How does an antibody hold a surface crowded with carboxylates? The site considered here, on the bacterial iron-sulfur cluster assembly protein CyaY, centres on the end of a helix and the acidic loop that follows it. Covering such polar groups strips away their water, a cost that the interface has to repay.

Target sequence: MTDTEFQAVVDATLVQVEEYIESLVDTLDLDADSMRSGNVLTLDFEDKGKMILNSQVANHELWLAAKSGGFHYQYANGEWLETRSKTPFKTHFVELLRGQLGRDCPSF

Starting antibody Fv: VH: QVQLVQSGAEVKKPGSSVKVSCKASGYTFTDYQIHWVRQAPGQGLEWIGVIRPGRGKTAYNQKFKGRATITADKSTSTAYMELSSLRSEDTAVYYCARLLVILVDNYVEDGVWGQGTLVTVSS VL: QIQLTQSPSSLSASVGDRVTITCSASSSVKNLYWYQQKPGKAPKAWIYKASNLLSGVPSRFSGSGSGTDYTLTISSLQPEDFATYYCQQLYRGLLTFGGGTKVEIK

A model of the two together, with the target as the first chain:
């Protein structure tokens, strides 16, 4: 994977996360703001804290900071996998979001 | 079997207030927004406002700010809309609604509307 | 707050006619919906995200558009399609409805 390919996949993933969060705020009992600056996406849940997505080009990793901790993902075979558990990003993100908010959330 | 069941029709005098109830069942009340929408006879749909019952947050159409008050009782899974300083032009059917939710892969949770509450304001 | 202007406000048409309804937003929107409402009944969601038909909506209905300009089209009007159609925008829990378009029998 080239640095250019990596950046393209990160961009697509951040757009998908932004669209997912927007759909939740539109219809569910949830307030959140998303703010993107380059490859950093900050999700601000007010009194429920923040989740921050970032990337590291040197290792081709997606990074997530959540209330429960920090997590790293590597891209393989069309998906991001958490580096320790091998949990797919979309599944793991929703699990972390449920813990962050203390409520159920739809699948990604 | 998601349901929103509203209180019955009301006849009110100008200058009074009305409070319409909306009892939710078949889902987790605090997980979803509840919207209030009205429709005067022969007229279009008009949004009044929204409540997020779990967070207790509301937002209102500017037209109704200062006259409409939307509340929720989590213990009874019931939302309320109160409209004060009633006028004849407030005569309408008032709806509560839970909007559709778009899920992954084009799965959609259906929206649900209450049956409507006719409020008649007459002298 | 975003305003939605529908055109026309009403139209008369015959069974089999092609019908086009427009919705114009005062600023760009991302999530435009269409609702169908029959007299004495609550509105039903009909189209979501401009172009996606809800379950049970006949394929003669289509939606298109992006940004500020959106269209609902009925390719061959049927007797059950005589209703009022509303566009609706939703953003972070804030709702706006268009003024509605009544489709009547000619």
């Amino acid at each position: 994977m080239t640095d250019t390919e990596f950046q393209a996949v990160v961009d697509a993933t951040l757009v998908q996360v932004e669209e997912y969060i927007e759909s939740l705020v539109d219809t569910l009992d949830l307030d959140a703001d998303s703010m993107r600056s380059g490859n950093v996406l900050t999700l601000d849940f007010e009194d429920k804290g923040k989740m921050i997505l970032n990337s590291q080009v040197a290792n081709h990793e997606l990074w997530l900071a959540a209330k429960s901790g920090g997590f790293h993902y590597q891209y393989a075979n069309g998906e991001w996998l958490e580096t320790r558990s091998k949990t797919p990003f979309k599944t793991h993100f929703v699990e972390l979001l449920r813990g962050q908010l203390g409520r159920d959330c739809p699948s990604f | 079997q998601v349901q929103l069941v509203q209180s019955g029709a009301e006849v009110k005098k100008p200058g009074s207030s009305v409070k319409v109830s909306c009892k939710a069942s078949g889902y987790t009340f605090t997980d979803y927004q509840i919207h209030w929408v009205r429709q005067a006879p022969g007229q279009g749909l008009e949004w009044i406002g929204v409540i997020r019952p779990g967070r207790g947050k509301t937002a209102y159409n500017q037209k109704f700010k200062g006259r409409a008050t939307i509340t929720a009782d989590k213990s009874t899974s019931t939302a309320y809309m109160e409209l004060s300083s009633l006028r004849s032009e407030d005569t309408a059917v008032y709806y509560c609604a839970r909007l559709l939710v778009i899920l992954v892969d084009n799965y959609v949770e259906d929206g649900v509307w209450g049956q409507g509450t006719l409020v008649t304001v007459s002298s | 707050q975003i305003q939605l202007t529908q055109s026309p406000s009403s139209l008369s048409a015959s069974v089999g006619d092609r019908v086009t309804i427009t919705c114009s937003a005062s600023s760009s929107v991302k999530n435009l919906y269409w609702y169908q409402q029959k007299p004495g009944k609550a509105p039903k969601a009909w189209i979501y995200k401009a172009s996606n038909l809800l379950s049970g909506v006949p394929s003669r209905f289509s939606g298109s558009g992006s940004g500020t300009d959106y269209t609902l089209t009925i390719s061959s009007l049927q007797p059950e399609d005589f209703a009022t159609y509303y566009c609706q925008q939703l953003y972070r829990g804030l709702l706006t409805f268009g003024g509605g378009t009544k489709v009547e029998i000619k």

All structures and binding effects here are computed predictions, not measurements. HC and LC mark the binder's heavy and light chains, each numbered sequentially. Every candidate is built on, and compared with, the best design so far, called the reference.

## Candidate 1: LC Y91K

The LC Y91K variant's predicted grip on the target is far looser than before. This CDR-L3 tyrosine only grazes target D26, and the variant cannot be placed reliably. So slight a contact does not explain the loss, though the ring may support the loop's shape.

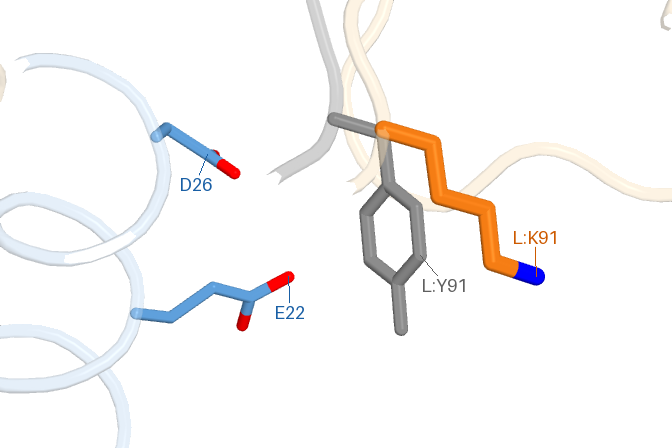
LC Y91K near target E22 and D26, with the old side chain gray, the new one orange and target residues blue. Each close-up shows one of several predicted models, with close polar atoms joined by dashes; the discussion ignores those that don't recur across predictions.

## Candidate 2: HC V101Q/LC Y91H

Following HC V101Q/LC Y91H, the binder is expected to bind much less tightly. HC V101, in CDR-H3, rests against target T27, whereas the variant has no dependable binding geometry. A longer, polar glutamine may fit poorly there, but the loss of LC Y91 could also be responsible.

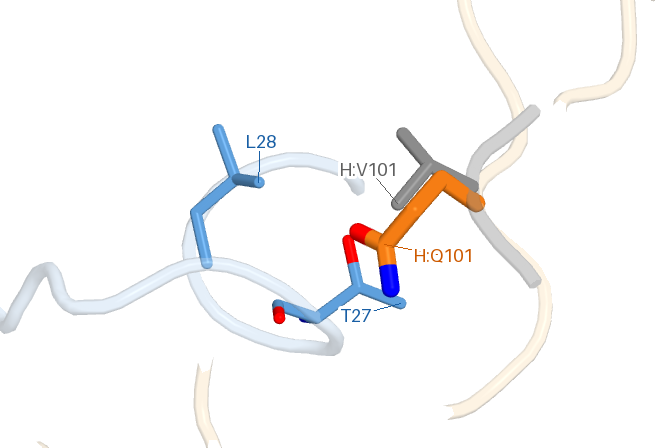
HC V101Q overlaid on the reference pose, with target T27 and L28.

## Candidate 3: LC R92K/G93A

In predicted binding, LC R92K/G93A is a step backward. LC R92 lies against target V25, hydrogen-bonds with target D26 and A32, and forms a salt bridge with target D33. The new contacts are uncertain. Lysine keeps the charge but lacks arginine's broad hydrogen-bonding group, while alanine may restrict the loop.

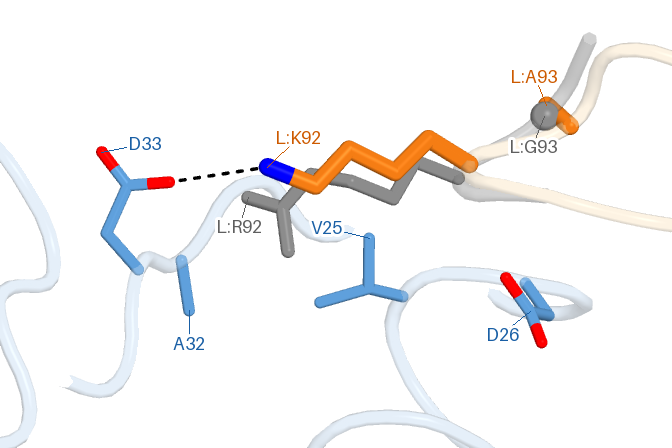
LC R92K/G93A with target V25, D26, A32 and D33.

## Candidate 4: HC Y32R/R55S

The HC Y32R/R55S variant's modelled grip is about as tight as before, so the reference stays. In CDR-H1, arginine leans on target L28 as tyrosine does. In CDR-H2, serine gives up salt bridges to target D31, E46 and D47. Those bridges may be worth little, or the two mutations may offset each other.

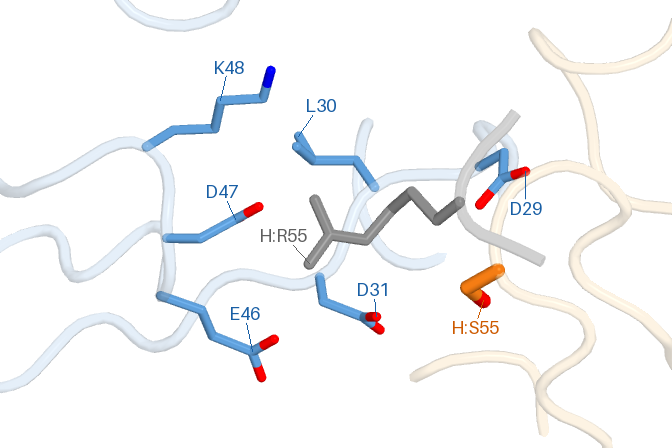
HC R55S with target D29, D31, E46 and D47.

## Candidate 5: HC D31R/LC Y91H

Following HC D31R/LC Y91H, binding is predicted to be far weaker. HC D31 pairs with target R103, a positive charge within this acidic site, which arginine would plausibly repel. However, the variant's placement is unresolved, and replacing LC Y91 again confounds the result.

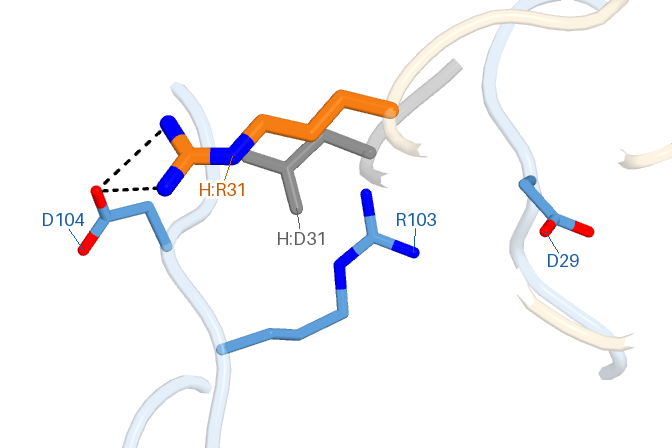
HC D31R with target D29, R103 and D104.

## Candidate 6: LC G93K

LC G93K is a setback for computed binding. The glycine sits lightly against target V25 and D26, and no trustworthy arrangement emerges with lysine. Since the alanine-containing candidate also loses ground, this position may need glycine's small size or flexibility.

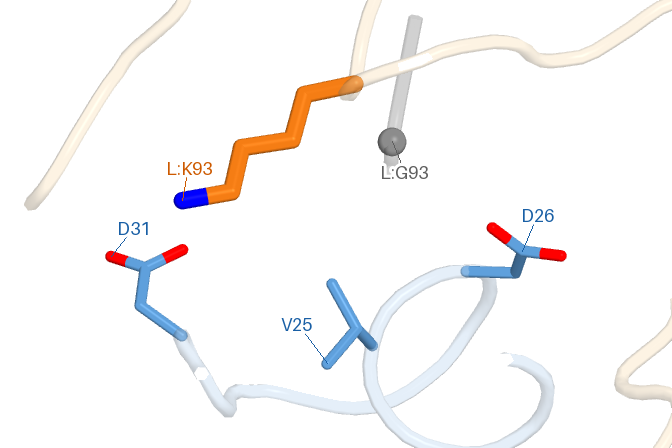
LC G93K overlaid on the reference pose, with target V25, D26 and D31.

## Candidate 7: HC Y32N/R52I

The HC Y32N/R52I variant's predicted hold is much looser. HC R52 donates a hydrogen bond to the backbone of target V25 and pairs with target D31, and isoleucine can do neither. Asparagine also offers target L28 less surface than tyrosine. Either could matter, and the variant's contacts remain unclear.

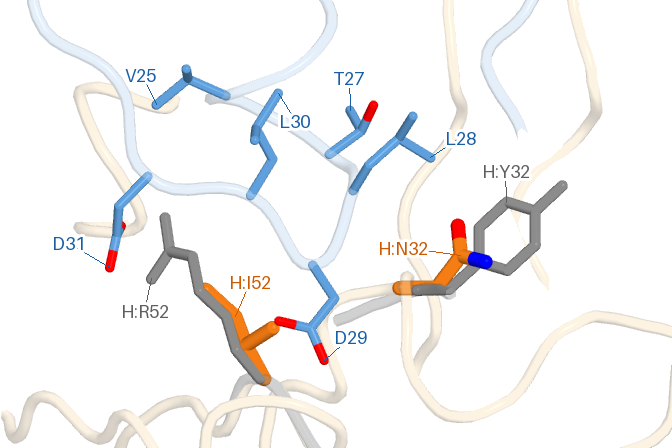
HC Y32N/R52I overlaid on the reference pose, with target V25, L28, D29 and D31.

## Candidate 8: HC G54S

Following HC G54S, the binder is expected to bind far more tightly. This CDR-H2 position keeps its backbone hydrogen bond to target D29, and the serine hydroxyl adds another. A short donor that meets the carboxylate with little loss of freedom probably explains the gain, even though HC R55 loses its backbone bond to target D29 and its bridge to target D31. This candidate becomes the reference.

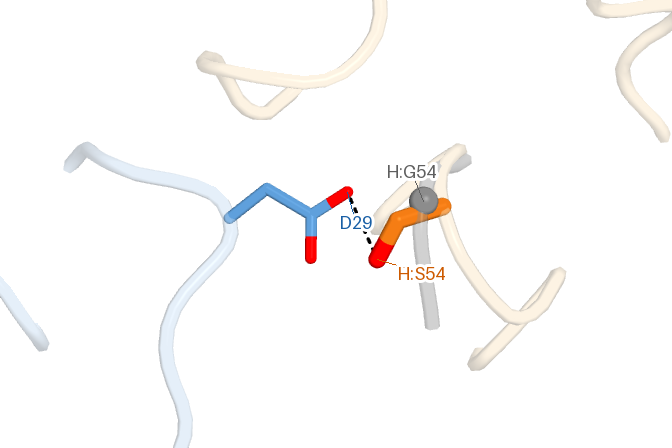
HC G54S beside target D29.

## Candidate 9: HC P53Y/LC R92K

In modelled binding, HC P53Y/LC R92K is a large step backward. HC P53 presses against target D29, and a bulky tyrosine may disturb the turn that presents HC S54. Lysine may also weaken the LC R92 network. The variant yields no reliable complex in which to check either idea.

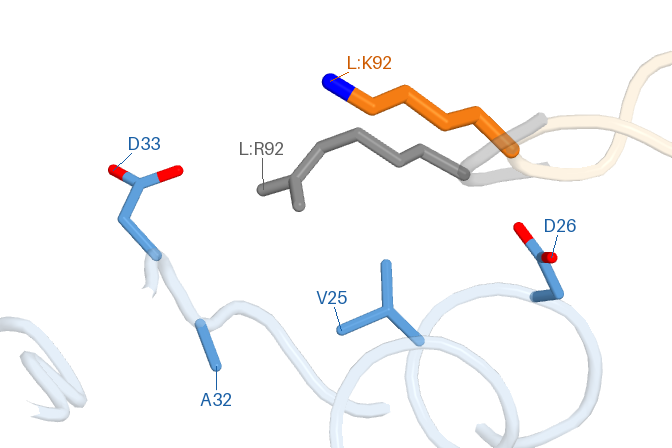
LC R92K with target V25, D26, A32 and D33.

## Candidate 10: LC L90K/R92H

The LC L90K/R92H variant's computed grip is far looser. LC L90 sits against target D26, so lysine there might seem attractive, yet the variant finds no convincing fit. The new charge may be hard to bury, and the shorter, mostly neutral histidine is unlikely to preserve the bridge to target D33.

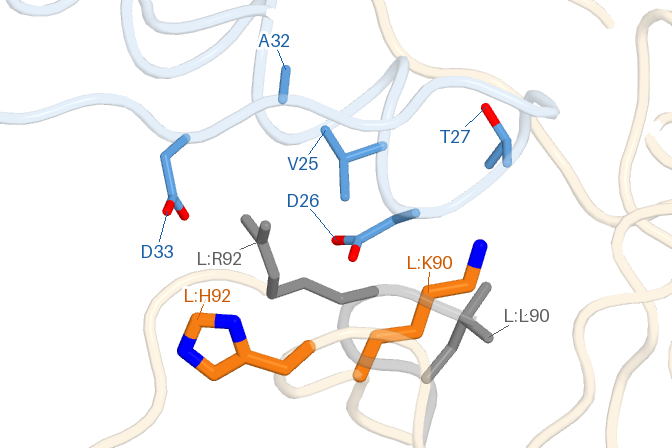
LC L90K/R92H with target V25, D26, T27, A32 and D33.

## Candidate 11: HC Y32F/L100N

Following HC Y32F/L100N, predicted binding is tighter. Phenylalanine retains the packing against target L28, and asparagine, like leucine, merely brushes target T27. HC V104 loses its contact with target F108, so the contacts do not explain the gain. Both mutations enter the reference.

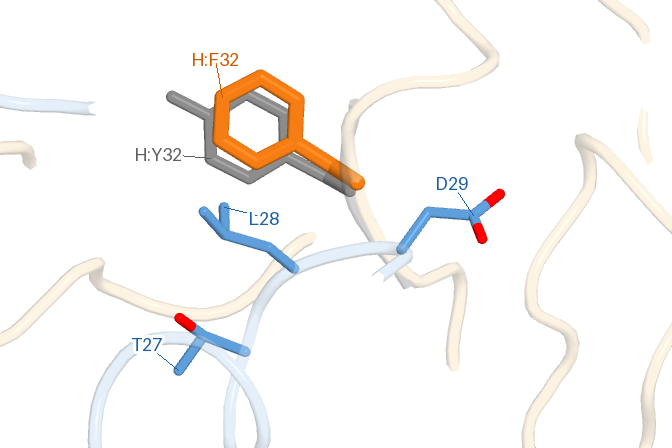
HC Y32F with target T27, L28 and D29.

## Candidate 12: HC T30R

HC T30R is a step down in expected binding. Threonine and arginine alike only skim target D29 from this CDR-H1 position, and no salt bridge forms. The contacts leave the loss unexplained, but a nearby acid evidently does not guarantee a positive charge a partner.

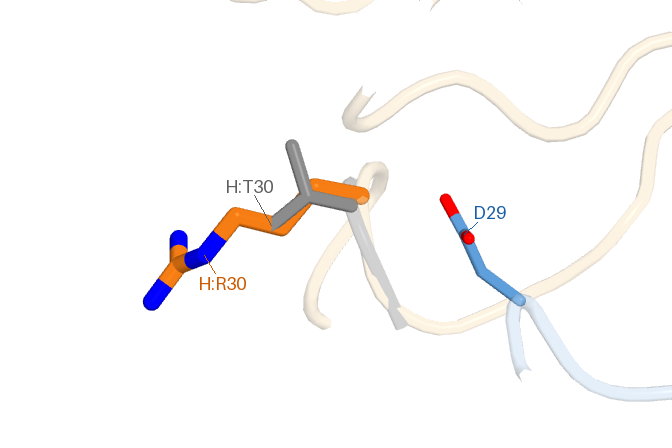
HC T30R beside target D29.

## Candidate 13: HC N100G/LC R92Y

The HC N100G/LC R92Y variant's modelled grip is looser than the reference's. Tyrosine keeps the contacts with target V25 and D26 but loses the hydrogen bond to target A32 and the bridge to target D33. LC G93 also loses a backbone bond to target D26. These losses are a plausible cause, although glycine, still marginal to target T27, may also loosen CDR-H3.

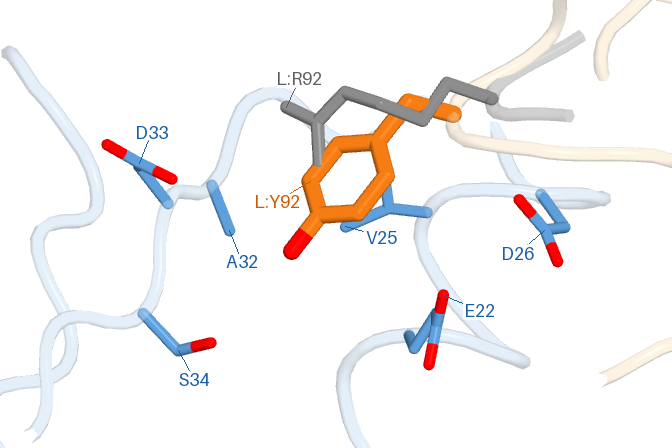
LC R92Y with target V25, D26, A32 and D33.

## Candidate 14: HC F32Y/Y107R

Following HC F32Y/Y107R, the binder is predicted to bind more tightly. The restored tyrosine still meets target L28. In CDR-H3, HC Y107 has no lasting target contact, whereas arginine hydrogen-bonds to the side chain of target S107 and the backbone of target S107 and F108. This hold on the target's C-terminus is the likelier explanation, though neither mutation is tested alone. Both carry forward.

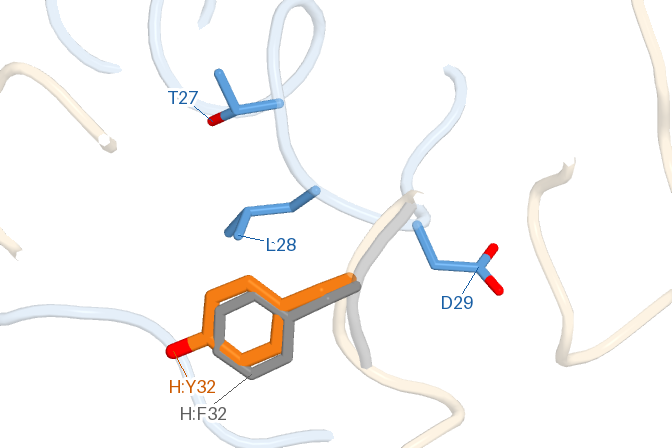
HC F32Y with target T27, L28 and D29.

## Candidate 15: LC K30F/R92V

In computed binding, LC K30F/R92V is a major step backward. LC K30, in CDR-L1, pairs with target E22, as LC R92 does with target D33. The variant's position is uncertain, but hydrophobic replacements cannot keep either salt bridge and may leave both carboxylates without partners.

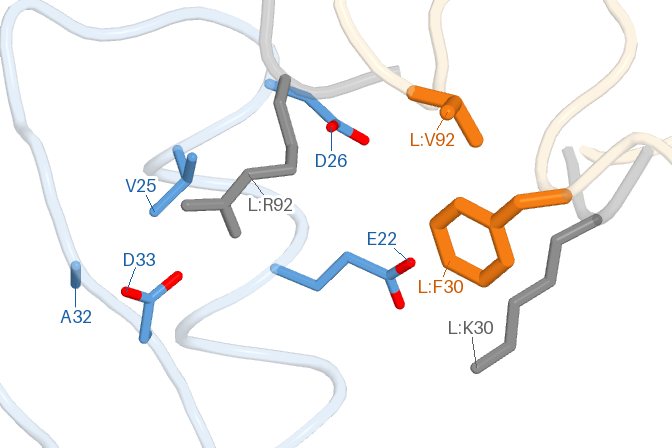
LC K30F/R92V overlaid on the reference pose, with target E22, D26 and D33.

## Candidate 16: HC D31Q/Y32E

The HC D31Q/Y32E variant's predicted grip is much looser, and no credible docking emerges. Glutamine removes the charge that pairs with target R103. Glutamate replaces the ring against target L28 with a carboxylate close to the acidic loop. Either change could contribute.

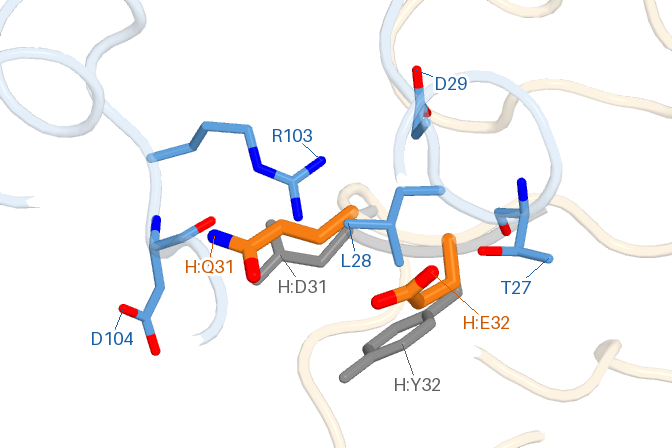
HC D31Q/Y32E overlaid on the reference pose, with target L28, D29 and R103.

## What the predictions favor

Candidate 14 is the best design overall. It differs from the start by HC G54S/L100N/Y107R and is predicted to bind far more tightly.

Final sequence: VH: QVQLVQSGAEVKKPGSSVKVSCKASGYTFTDYQIHWVRQAPGQGLEWIGVIRPSRGKTAYNQKFKGRATITADKSTSTAYMELSSLRSEDTAVYYCARLNVILVDNRVEDGVWGQGTLVTVSS VL: QIQLTQSPSSLSASVGDRVTITCSASSSVKNLYWYQQKPGKAPKAWIYKASNLLSGVPSRFSGSGSGTDYTLTISSLQPEDFATYYCQQLYRGLLTFGGGTKVEIK

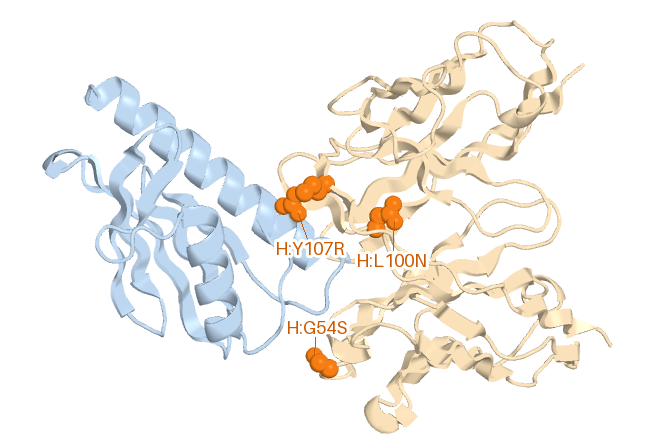
The final complex, with the target pale blue, the binder pale orange and side chains that differ from the start as orange spheres.

The predictions favor precisely placed hydrogen bonds along target residues V25 to D33. The clearest case is a small hydroxyl at HC 54, facing target D29. HC Q33, never varied, bonds to the target backbone, while the arginines at HC 52 and LC 92 each combine a backbone partner with a salt bridge. Further out, the best model has lysine at LC 30 for target E22, aspartate at HC 31 for target R103, and arginine at HC 107 for the target's C-terminus.

Packing comes from HC 32, where tyrosine or phenylalanine suits target L28 and arginine appears tolerated, and from the aliphatic HC V101, L103 and V104 and LC L90. Many of these preferences rest on paired mutations or on contacts alone, so they are tentative.

The predictions also favor keeping LC Y91 and G93, despite their modest contacts. They argue against removing the charged partners of target E22, D33 and R103, and against adding lysine or arginine simply because the site is acidic: a positive side chain appears useful only where it fits the loop and reaches a specific partner.